Q: What chemical problem does this site on the DUF4397 domain-containing protein from Actinomycetota pose?

A: A binder must cover exposed hydrophobic side chains while accommodating nearby charges and backbone groups that need hydrogen bonds. The structures and outcomes here are computed, not measured, with each change's effect deduced from how a model rates the predicted interface.

Q: The target sequence is: MTVHDPEDSPAPLPDGSYDVFVVNADDLPTAGGSTTALDLTIVSGEHRAETFALTAPVRLGEPTDLIGLPATLTIDAGAPSVRIDR

The starting design, a 92-residue minibinder, is: SILEKIAAKLERILNIIEEIAKDNEKVKVMAQILKKLLKKSGGDKSFLKFQAHMTKNFIQNIKDKGLKEKIEKELKKNGLGEVLEEALKALQ

Folding the sequences together gives this model.
């Protein structure tokens, strides 16, 4: 499932997987139900400390439970997606 | 002030984590990111509450169990074992 957010980083990320840290989370009501807005910061490699904004098309949990969690950002054919690492 | 005391204790926690985790790049960098965010906040109450939640979740989700235990033990040794829960109660 691909998430595209107007606040995507202007710096291109190569396709691949990146270790990230959730630094902000908000619930966003939409016509299709709840979505989750996330701010992610990359924690390793040459893109370290870069921040990306993504909107997940589903509710991922309470925002106060999501902030501070490790997650994986995947870029597939230029399309970003995120999964919370547990 | 209470807010300044909370901010100082959060910074102490993050400094301890960064030192203990110096050989774990992911945990070290996460601690550094949290310290940077804390310094940007200016000590605002809402942000300190947010920061306390973030720091608590960060520690709870460290995957290296040995490192996590070492961090928790060192925080207790420094009188910081209950700071996050106390801060969240005080910042309600």
């Amino acid at each position: 499932m691909t998430v595209h957010d107007p606040e995507d980083s202007p710096a291109p990320l190569p396709d691949g997987s990146y270790d990230v840290f959730v630094v902000n989370a908000d619930d966003l009501p939409t016509a299709g139900g709840s979505t989750t807005a996330l701010d992610l910061t990359i924690v390793s490699g040459e893109h370290r400390a870069e921040t990306f904004a993504l909107t997940a098309p589903v509710r991922l949990g309470e925002p106060t439970d999501l902030i501070g969690l490790p997650a994986t950002l995947t870029i597939d054919a230029g399309a970003p997606s995120v999964r919370i690492d547990r | 002030s209470i807010l300044e005391k909370i901010a100082a204790k959060l910074e102490r926690i993050l400094n301890i984590i960064e030192e203990i985790a110096k050989d774990n790049e992911k945990v070290k960098v996460m601690a550094q990111i949290l310290k940077k965010l804390l310094k940007k906040s200016g000590g605002d109450k809402s942000f300190l509450k947010f920061q306390a939640h973030m720091t608590k979740n960060f520690i709870q989700n460290i995957k290296d169990k040995g490192l996590k235990e070492k961090i928790e033990k060192e925080l207790k040794k420094n009188g910081l074992g209950e700071v996050l829960e106390e801060a969240l109660k005080a910042l309600q």

Each candidate changes the running best, initially this design. What does p.Glu25Leu do? In the binder's second helix, Glu25 only grazes target Arg48.

A: Predicted binding is weaker. No reliable pose emerges, so the cause is uncertain, though leucine gives up a charge complementary to arginine.

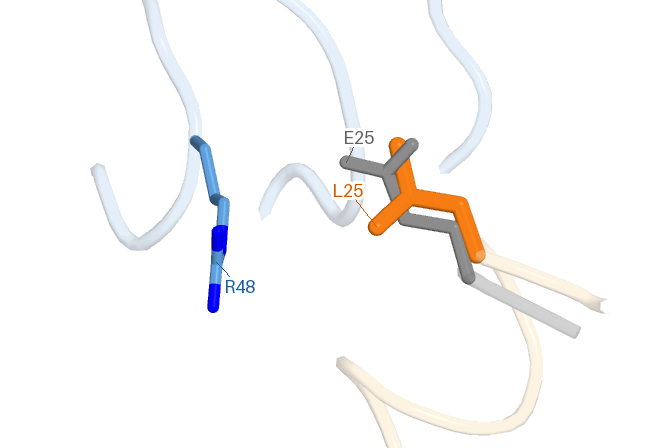
The p.Glu25Leu change near target Arg48, with the old side chain gray, the new one orange and target residues blue. Here and below, any dashes link polar atoms that lie close in one sampled model; the description keeps to bonds found in a majority of the models.

Q: What about p.Phe50Lys with p.Asn61His, in the third helix? Phe50 rests against target Asn24 and Ile67, and Asn61 against target Leu69.

A: The pair comes out far ahead in the prediction and becomes the running best. Lys50 hydrogen-bonds to target Asn24 while still touching Ile67, and His61 covers target Leu69, Pro70 and Arg86. Either the polar bond or the broader packing could be responsible.

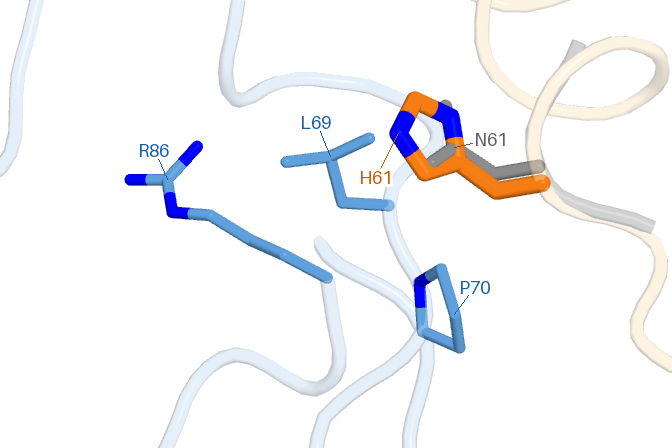
The p.Asn61His change beside target Leu69, Pro70 and Arg86.

Q: And p.Ile33Thr with p.Asn57Thr? Ile33, in the second helix, contacts target Phe21 and Thr41. Asn57, in the third, hydrogen-bonds to the backbone of target Thr64 and Ile67 and touches Gly68.

A: Predicted affinity is much lower, with no dependable pose. Threonine may be too short to replace asparagine's backbone bonds, or too polar beside target Phe21.

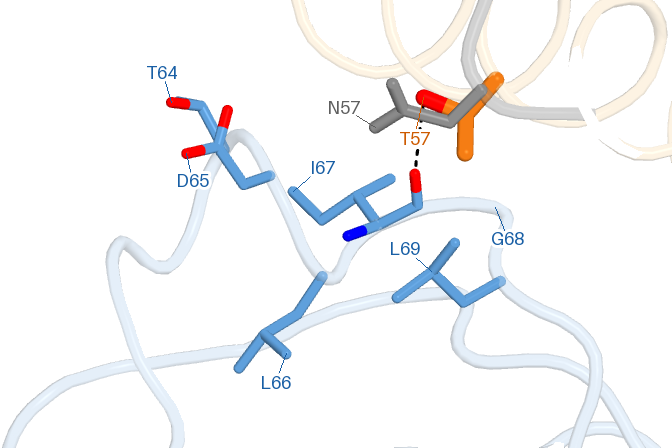
The p.Asn57Thr change beside target residues Thr64 through Leu69.

Q: Binder His53, in the third helix, lies against target Thr64 and Ile67. How does p.His53Asn fare?

A: It is computed to be unfavorable. Asn53 hardly reaches either residue, and binder Lys50 loses contact with target Ile67. The ring probably supplies surface that the smaller amide cannot.

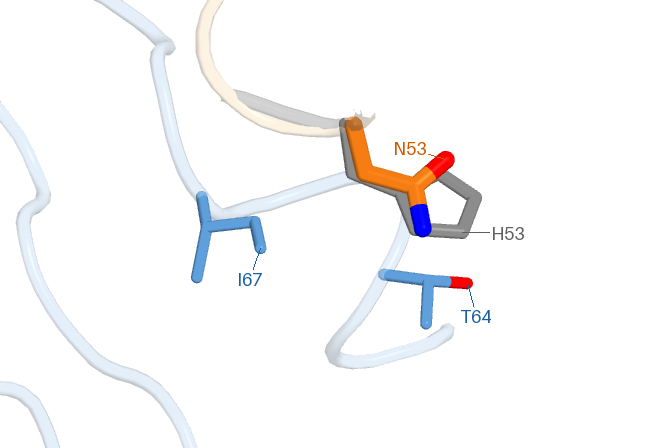
The p.His53Asn change with target Thr64 and Ile67.

Q: What happens with p.Met30Phe and p.Asn57Tyr? Met30, in the second helix, touches target Phe21 and Val43, while Asn57 makes its backbone bonds.

A: This candidate falls far behind in the prediction, and its placement is uncertain. Either ring might crowd the interface, and tyrosine is unlikely to reproduce the amide's bonds.

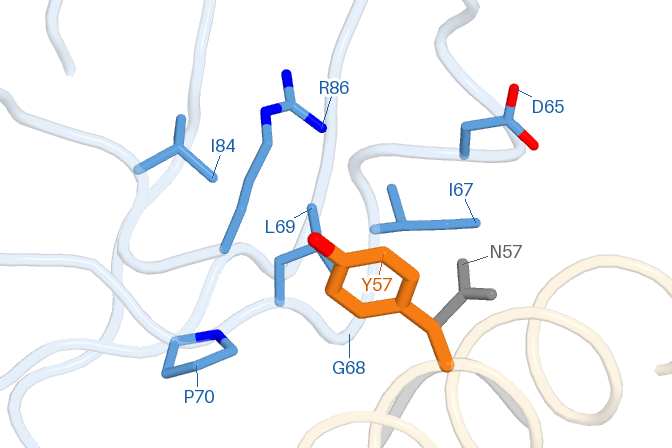
The p.Asn57Tyr change, overlaid on the earlier design's pose, near target Ile67, Gly68 and Leu69.

Q: What does p.Ile33Val do to the binder's packing against target Phe21 and Thr41?

A: Predicted binding is stronger, making this the running best. Val33 keeps target Thr41 and trades Phe21 for Ala49. A smaller side chain that is still hydrophobic may settle more easily against these strands.

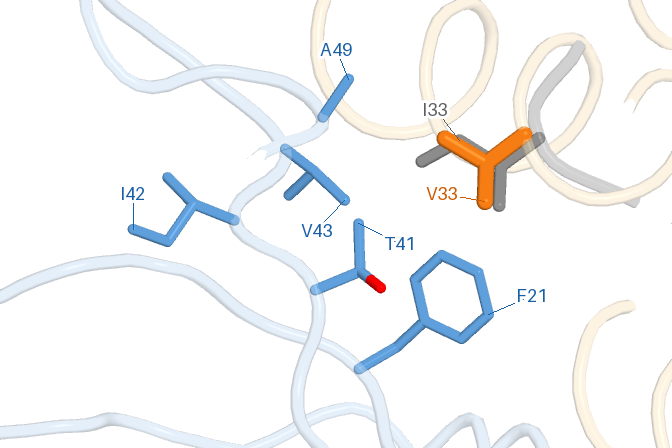
The p.Ile33Val change among target Phe21, Thr41 and Ala49.

Q: How about p.Leu34Val with p.Met54Ser? Leu34, in the second helix, currently has no stable contact. Met54, in the third, covers target Val23 and Ile67.

A: Together they lower predicted affinity. Val34 reaches target Phe21, Ser54 keeps only Ile67, and binder Lys50 gains a salt bridge to target Asp26. However, binder Val33 loses target Thr41 and Ala49, and binder His53 loses target Ile67. The lost packing may outweigh the gains.

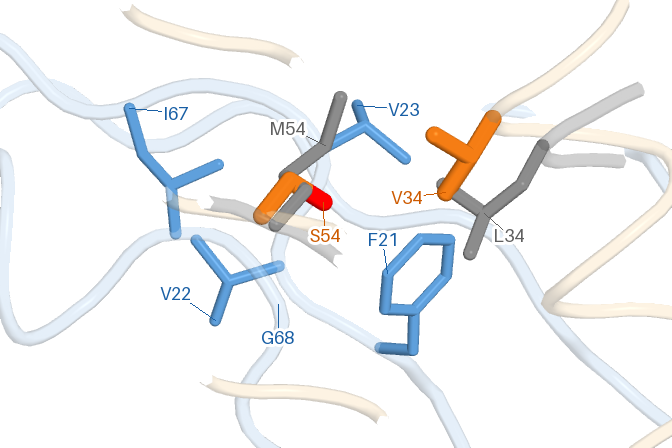
The p.Met54Ser and p.Leu34Val changes near target Phe21, Val23 and Ile67.

Q: And p.Lys26Pro with p.Lys28His, in the second helix? Lys26 touches target Asp19 and Val43, whereas Lys28 has no lasting contact.

A: The pair is computed to be favorable and becomes the running best. Pro26 keeps target Val43, and His28 makes no regular contact. Binder Glu25 gains a hydrogen bond to the backbone of target Gly45, and binder Lys63 reaches target Pro70. Proline's rigidity might position the start of the helix, though neither change is tested alone.

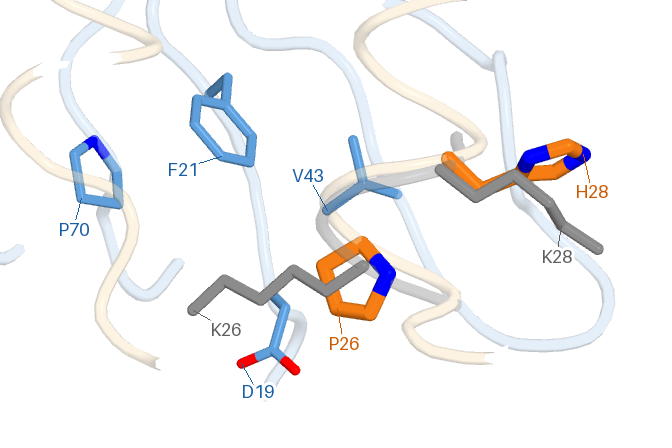
The p.Lys26Pro and p.Lys28His changes, with target Asp19, Phe21, Val43 and Pro70.

Q: What of p.Glu25Arg with p.Lys63Met? Glu25 now touches target Ser44, bonds to Gly45 and forms a salt bridge with Arg48. Lys63, in a binder loop, touches target Pro70 and pairs with Asp85.

A: Predicted binding is far weaker. Arg25 puts a positive charge near target Arg48, and Met63 holds no contact. Repulsion and the lost salt bridges plausibly contribute, in unknown shares.

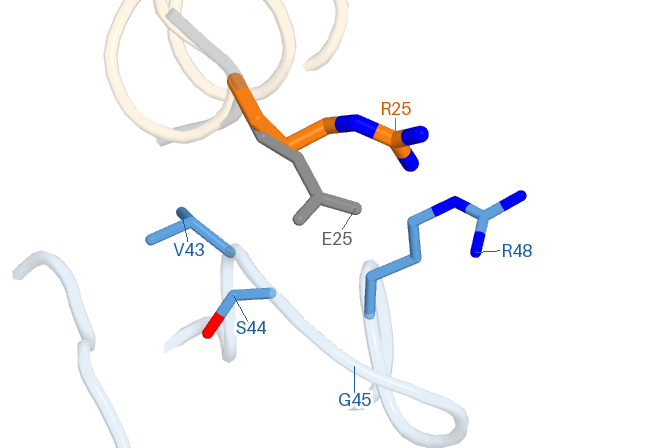
The p.Glu25Arg change near target Ser44, Gly45 and Arg48.

Q: Binder Pro26 sits against target Val43. What follows from p.Pro26Leu?

A: It comes out far behind in the prediction. Leu26 still touches target Val43, and binder His61 gains target Arg86. But binder Glu25, Met30 and Val33 lose their contacts with target Gly45, Val23 and Ala49, respectively. This suggests that proline helps seat the whole helix.

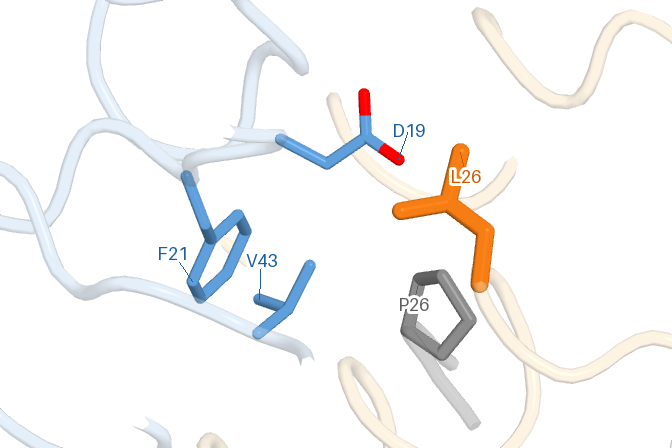
The p.Pro26Leu change beside target Asp19, Phe21 and Val43.

Q: How does p.His53Tyr do, where histidine meets target Thr64 and Ile67?

A: Predicted affinity is essentially unchanged, and the running best keeps histidine. Tyr53 touches the same residues, so either ring apparently provides the coverage that asparagine lacks.

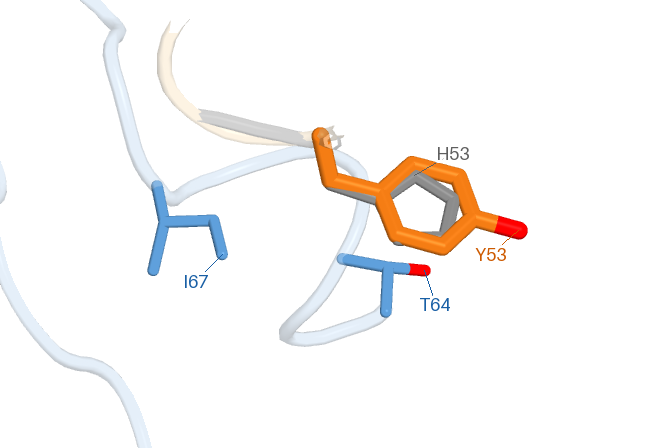
The p.His53Tyr change with target Thr64 and Ile67.

Q: What about p.Glu25Asn with p.Lys50Ser? Glu25 engages target Ser44, Gly45 and Arg48, while Lys50 bonds to target Asn24 and touches Ile67.

A: The combination is computed to be unfavorable. Asn25 has no persistent contact, and Ser50 just brushes target Ile67. Both are shorter and uncharged, which probably leaves their former partners out of reach.

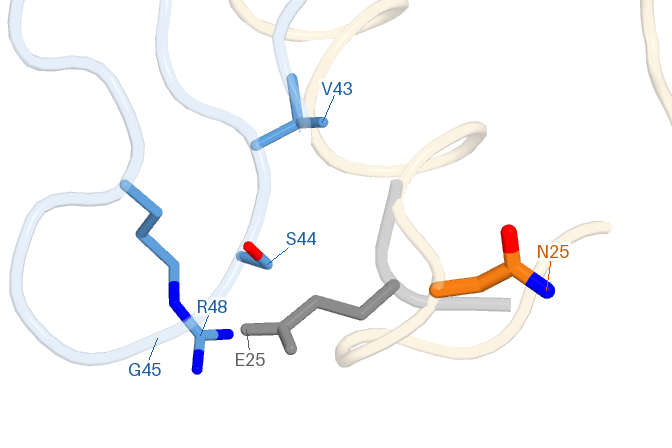
The p.Glu25Asn change near target Ser44, Gly45 and Arg48.

Q: Binder Val29, in the second helix, nestles against target Val43 and Arg48. What does p.Val29Trp bring?

A: Much weaker predicted binding. Trp29 retains both contacts, but binder Met30 loses target Val23 and binder Val33 loses target Ala49. The bulky ring may prop the helix away from the surface.

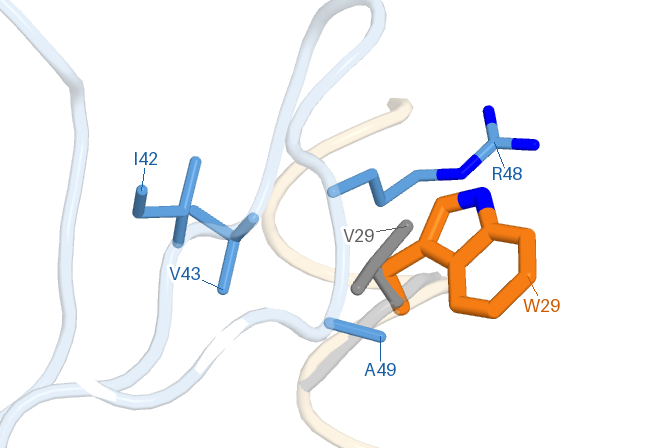
The p.Val29Trp change among target Ile42, Val43, Arg48 and Ala49.

Q: And p.Glu25Lys with p.His61Tyr? Glu25 holds the target loop that includes Arg48, and His61 lies on target Leu69 and Pro70.

A: The prediction puts this candidate behind. Lys25 presses against the similarly charged target Arg48. Tyr61 keeps histidine's contacts and adds target Arg86, while binder Lys63 loses target Pro70. Repulsion is a likely cause, but tyrosine's own effect is unresolved.

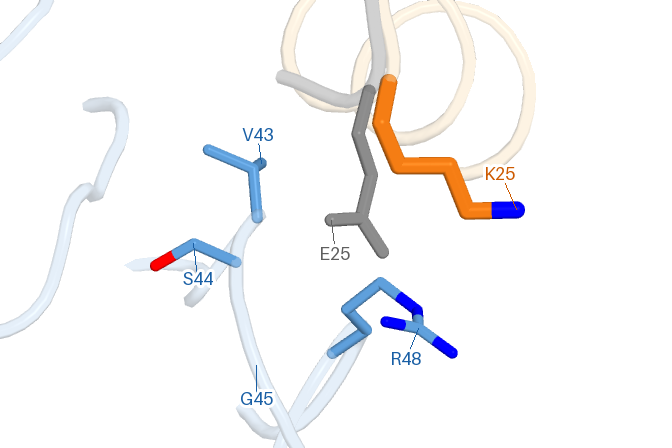
The p.Glu25Lys change near target Ser44, Gly45 and Arg48.

Q: How do p.Val33Ser and p.Phe58Ile fare? Val33 touches target Thr41 and Ala49, and Phe58, in the third helix, touches target Phe21.

A: Predicted affinity is lower. Ser33 shifts to target Phe21, and Ile58 touches Phe21 and Gly68. Binder Glu25 and Leu34 gain packing, but binder Met30 loses target Val23, and binder Lys63 loses target Pro70 and its salt bridge to Asp85. These smaller side chains may let the binder slip.

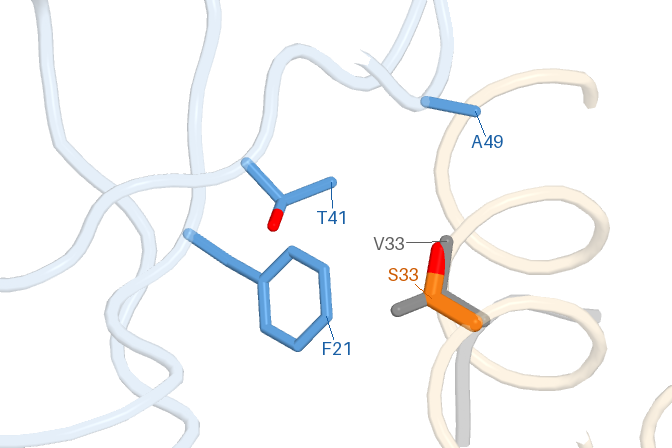
The p.Val33Ser change among target Phe21, Thr41 and Ala49.

Q: What about p.Met30Gln, p.Lys50Arg and p.Met54Ser together? Met30 touches target Phe21 and Val23, Lys50 engages target Asn24 and Ile67, and Met54 covers target Val23 and Ile67.

A: This candidate comes out ahead in the prediction and becomes the running best. Gln30 keeps target Phe21 and hydrogen-bonds to the backbone of Gly68. Arg50 retains lysine's contacts, adding a bond to the backbone of target Ala25 and a salt bridge to Asp26. Ser54 touches only target Ile67. Binder Val33 and Leu34 reach target Phe21 as binder Phe58 leaves it.

The new polar bonds may explain the gain, but no change is isolated. Ser54 also appears in a candidate that falls behind, so its value is unclear.

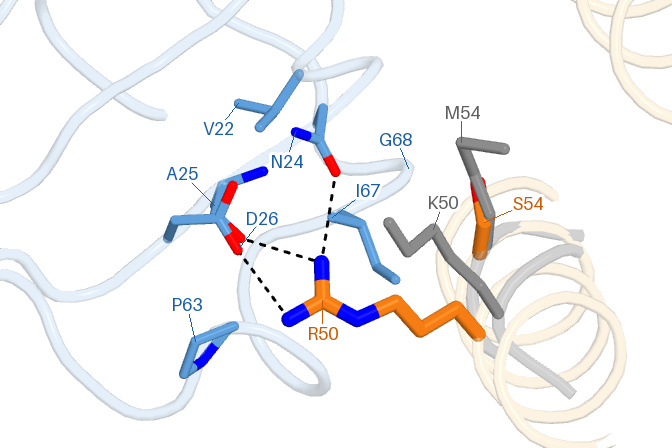
The p.Lys50Arg and p.Met54Ser changes near target Asn24, Ala25, Asp26 and Ile67.

Q: Which design is best overall?

A: That one, with a confidently modelled interface and far stronger predicted binding than the start. It carries p.Lys26Pro, p.Lys28His, p.Met30Gln, p.Ile33Val, p.Phe50Arg, p.Met54Ser and p.Asn61His.

Its sequence is: SILEKIAAKLERILNIIEEIAKDNEPVHVQAQVLKKLLKKSGGDKSFLKRQAHSTKNFIQHIKDKGLKEKIEKELKKNGLGEVLEEALKALQ

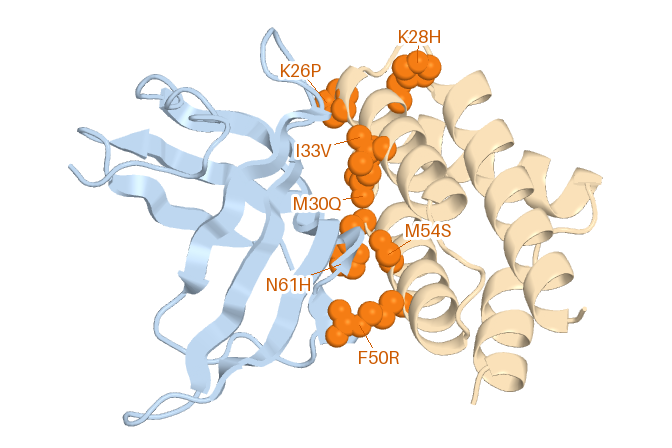
The final complex, with the target pale blue, the binder pale orange and side chains that differ from the start as orange spheres.

Q: What does this target want from a binder?

A: The predictions favor compact hydrophobic residues on the binder's second helix: Pro26 and Val29 against target Val43, and Val33 against target Phe21, Thr41 and Ala49. On the third helix, they favor a ring at 53 over target Thr64 and Ile67.

Around this packing, the favored design matches charges, with binder Glu25 facing target Arg48, binder Arg50 facing target Asp26 and binder Lys63 facing target Asp85. Binder amides at 30 and 57 bond to the target backbone, and binder His61 covers target Leu69 and Pro70. Support for most of these comes from combined changes.

The predictions disfavor leucine at binder position 25 or 26, tryptophan at 29 and asparagine at 53. Less conclusively, they argue against a positive charge at 25, a small polar residue at 33 and replacing Asn57.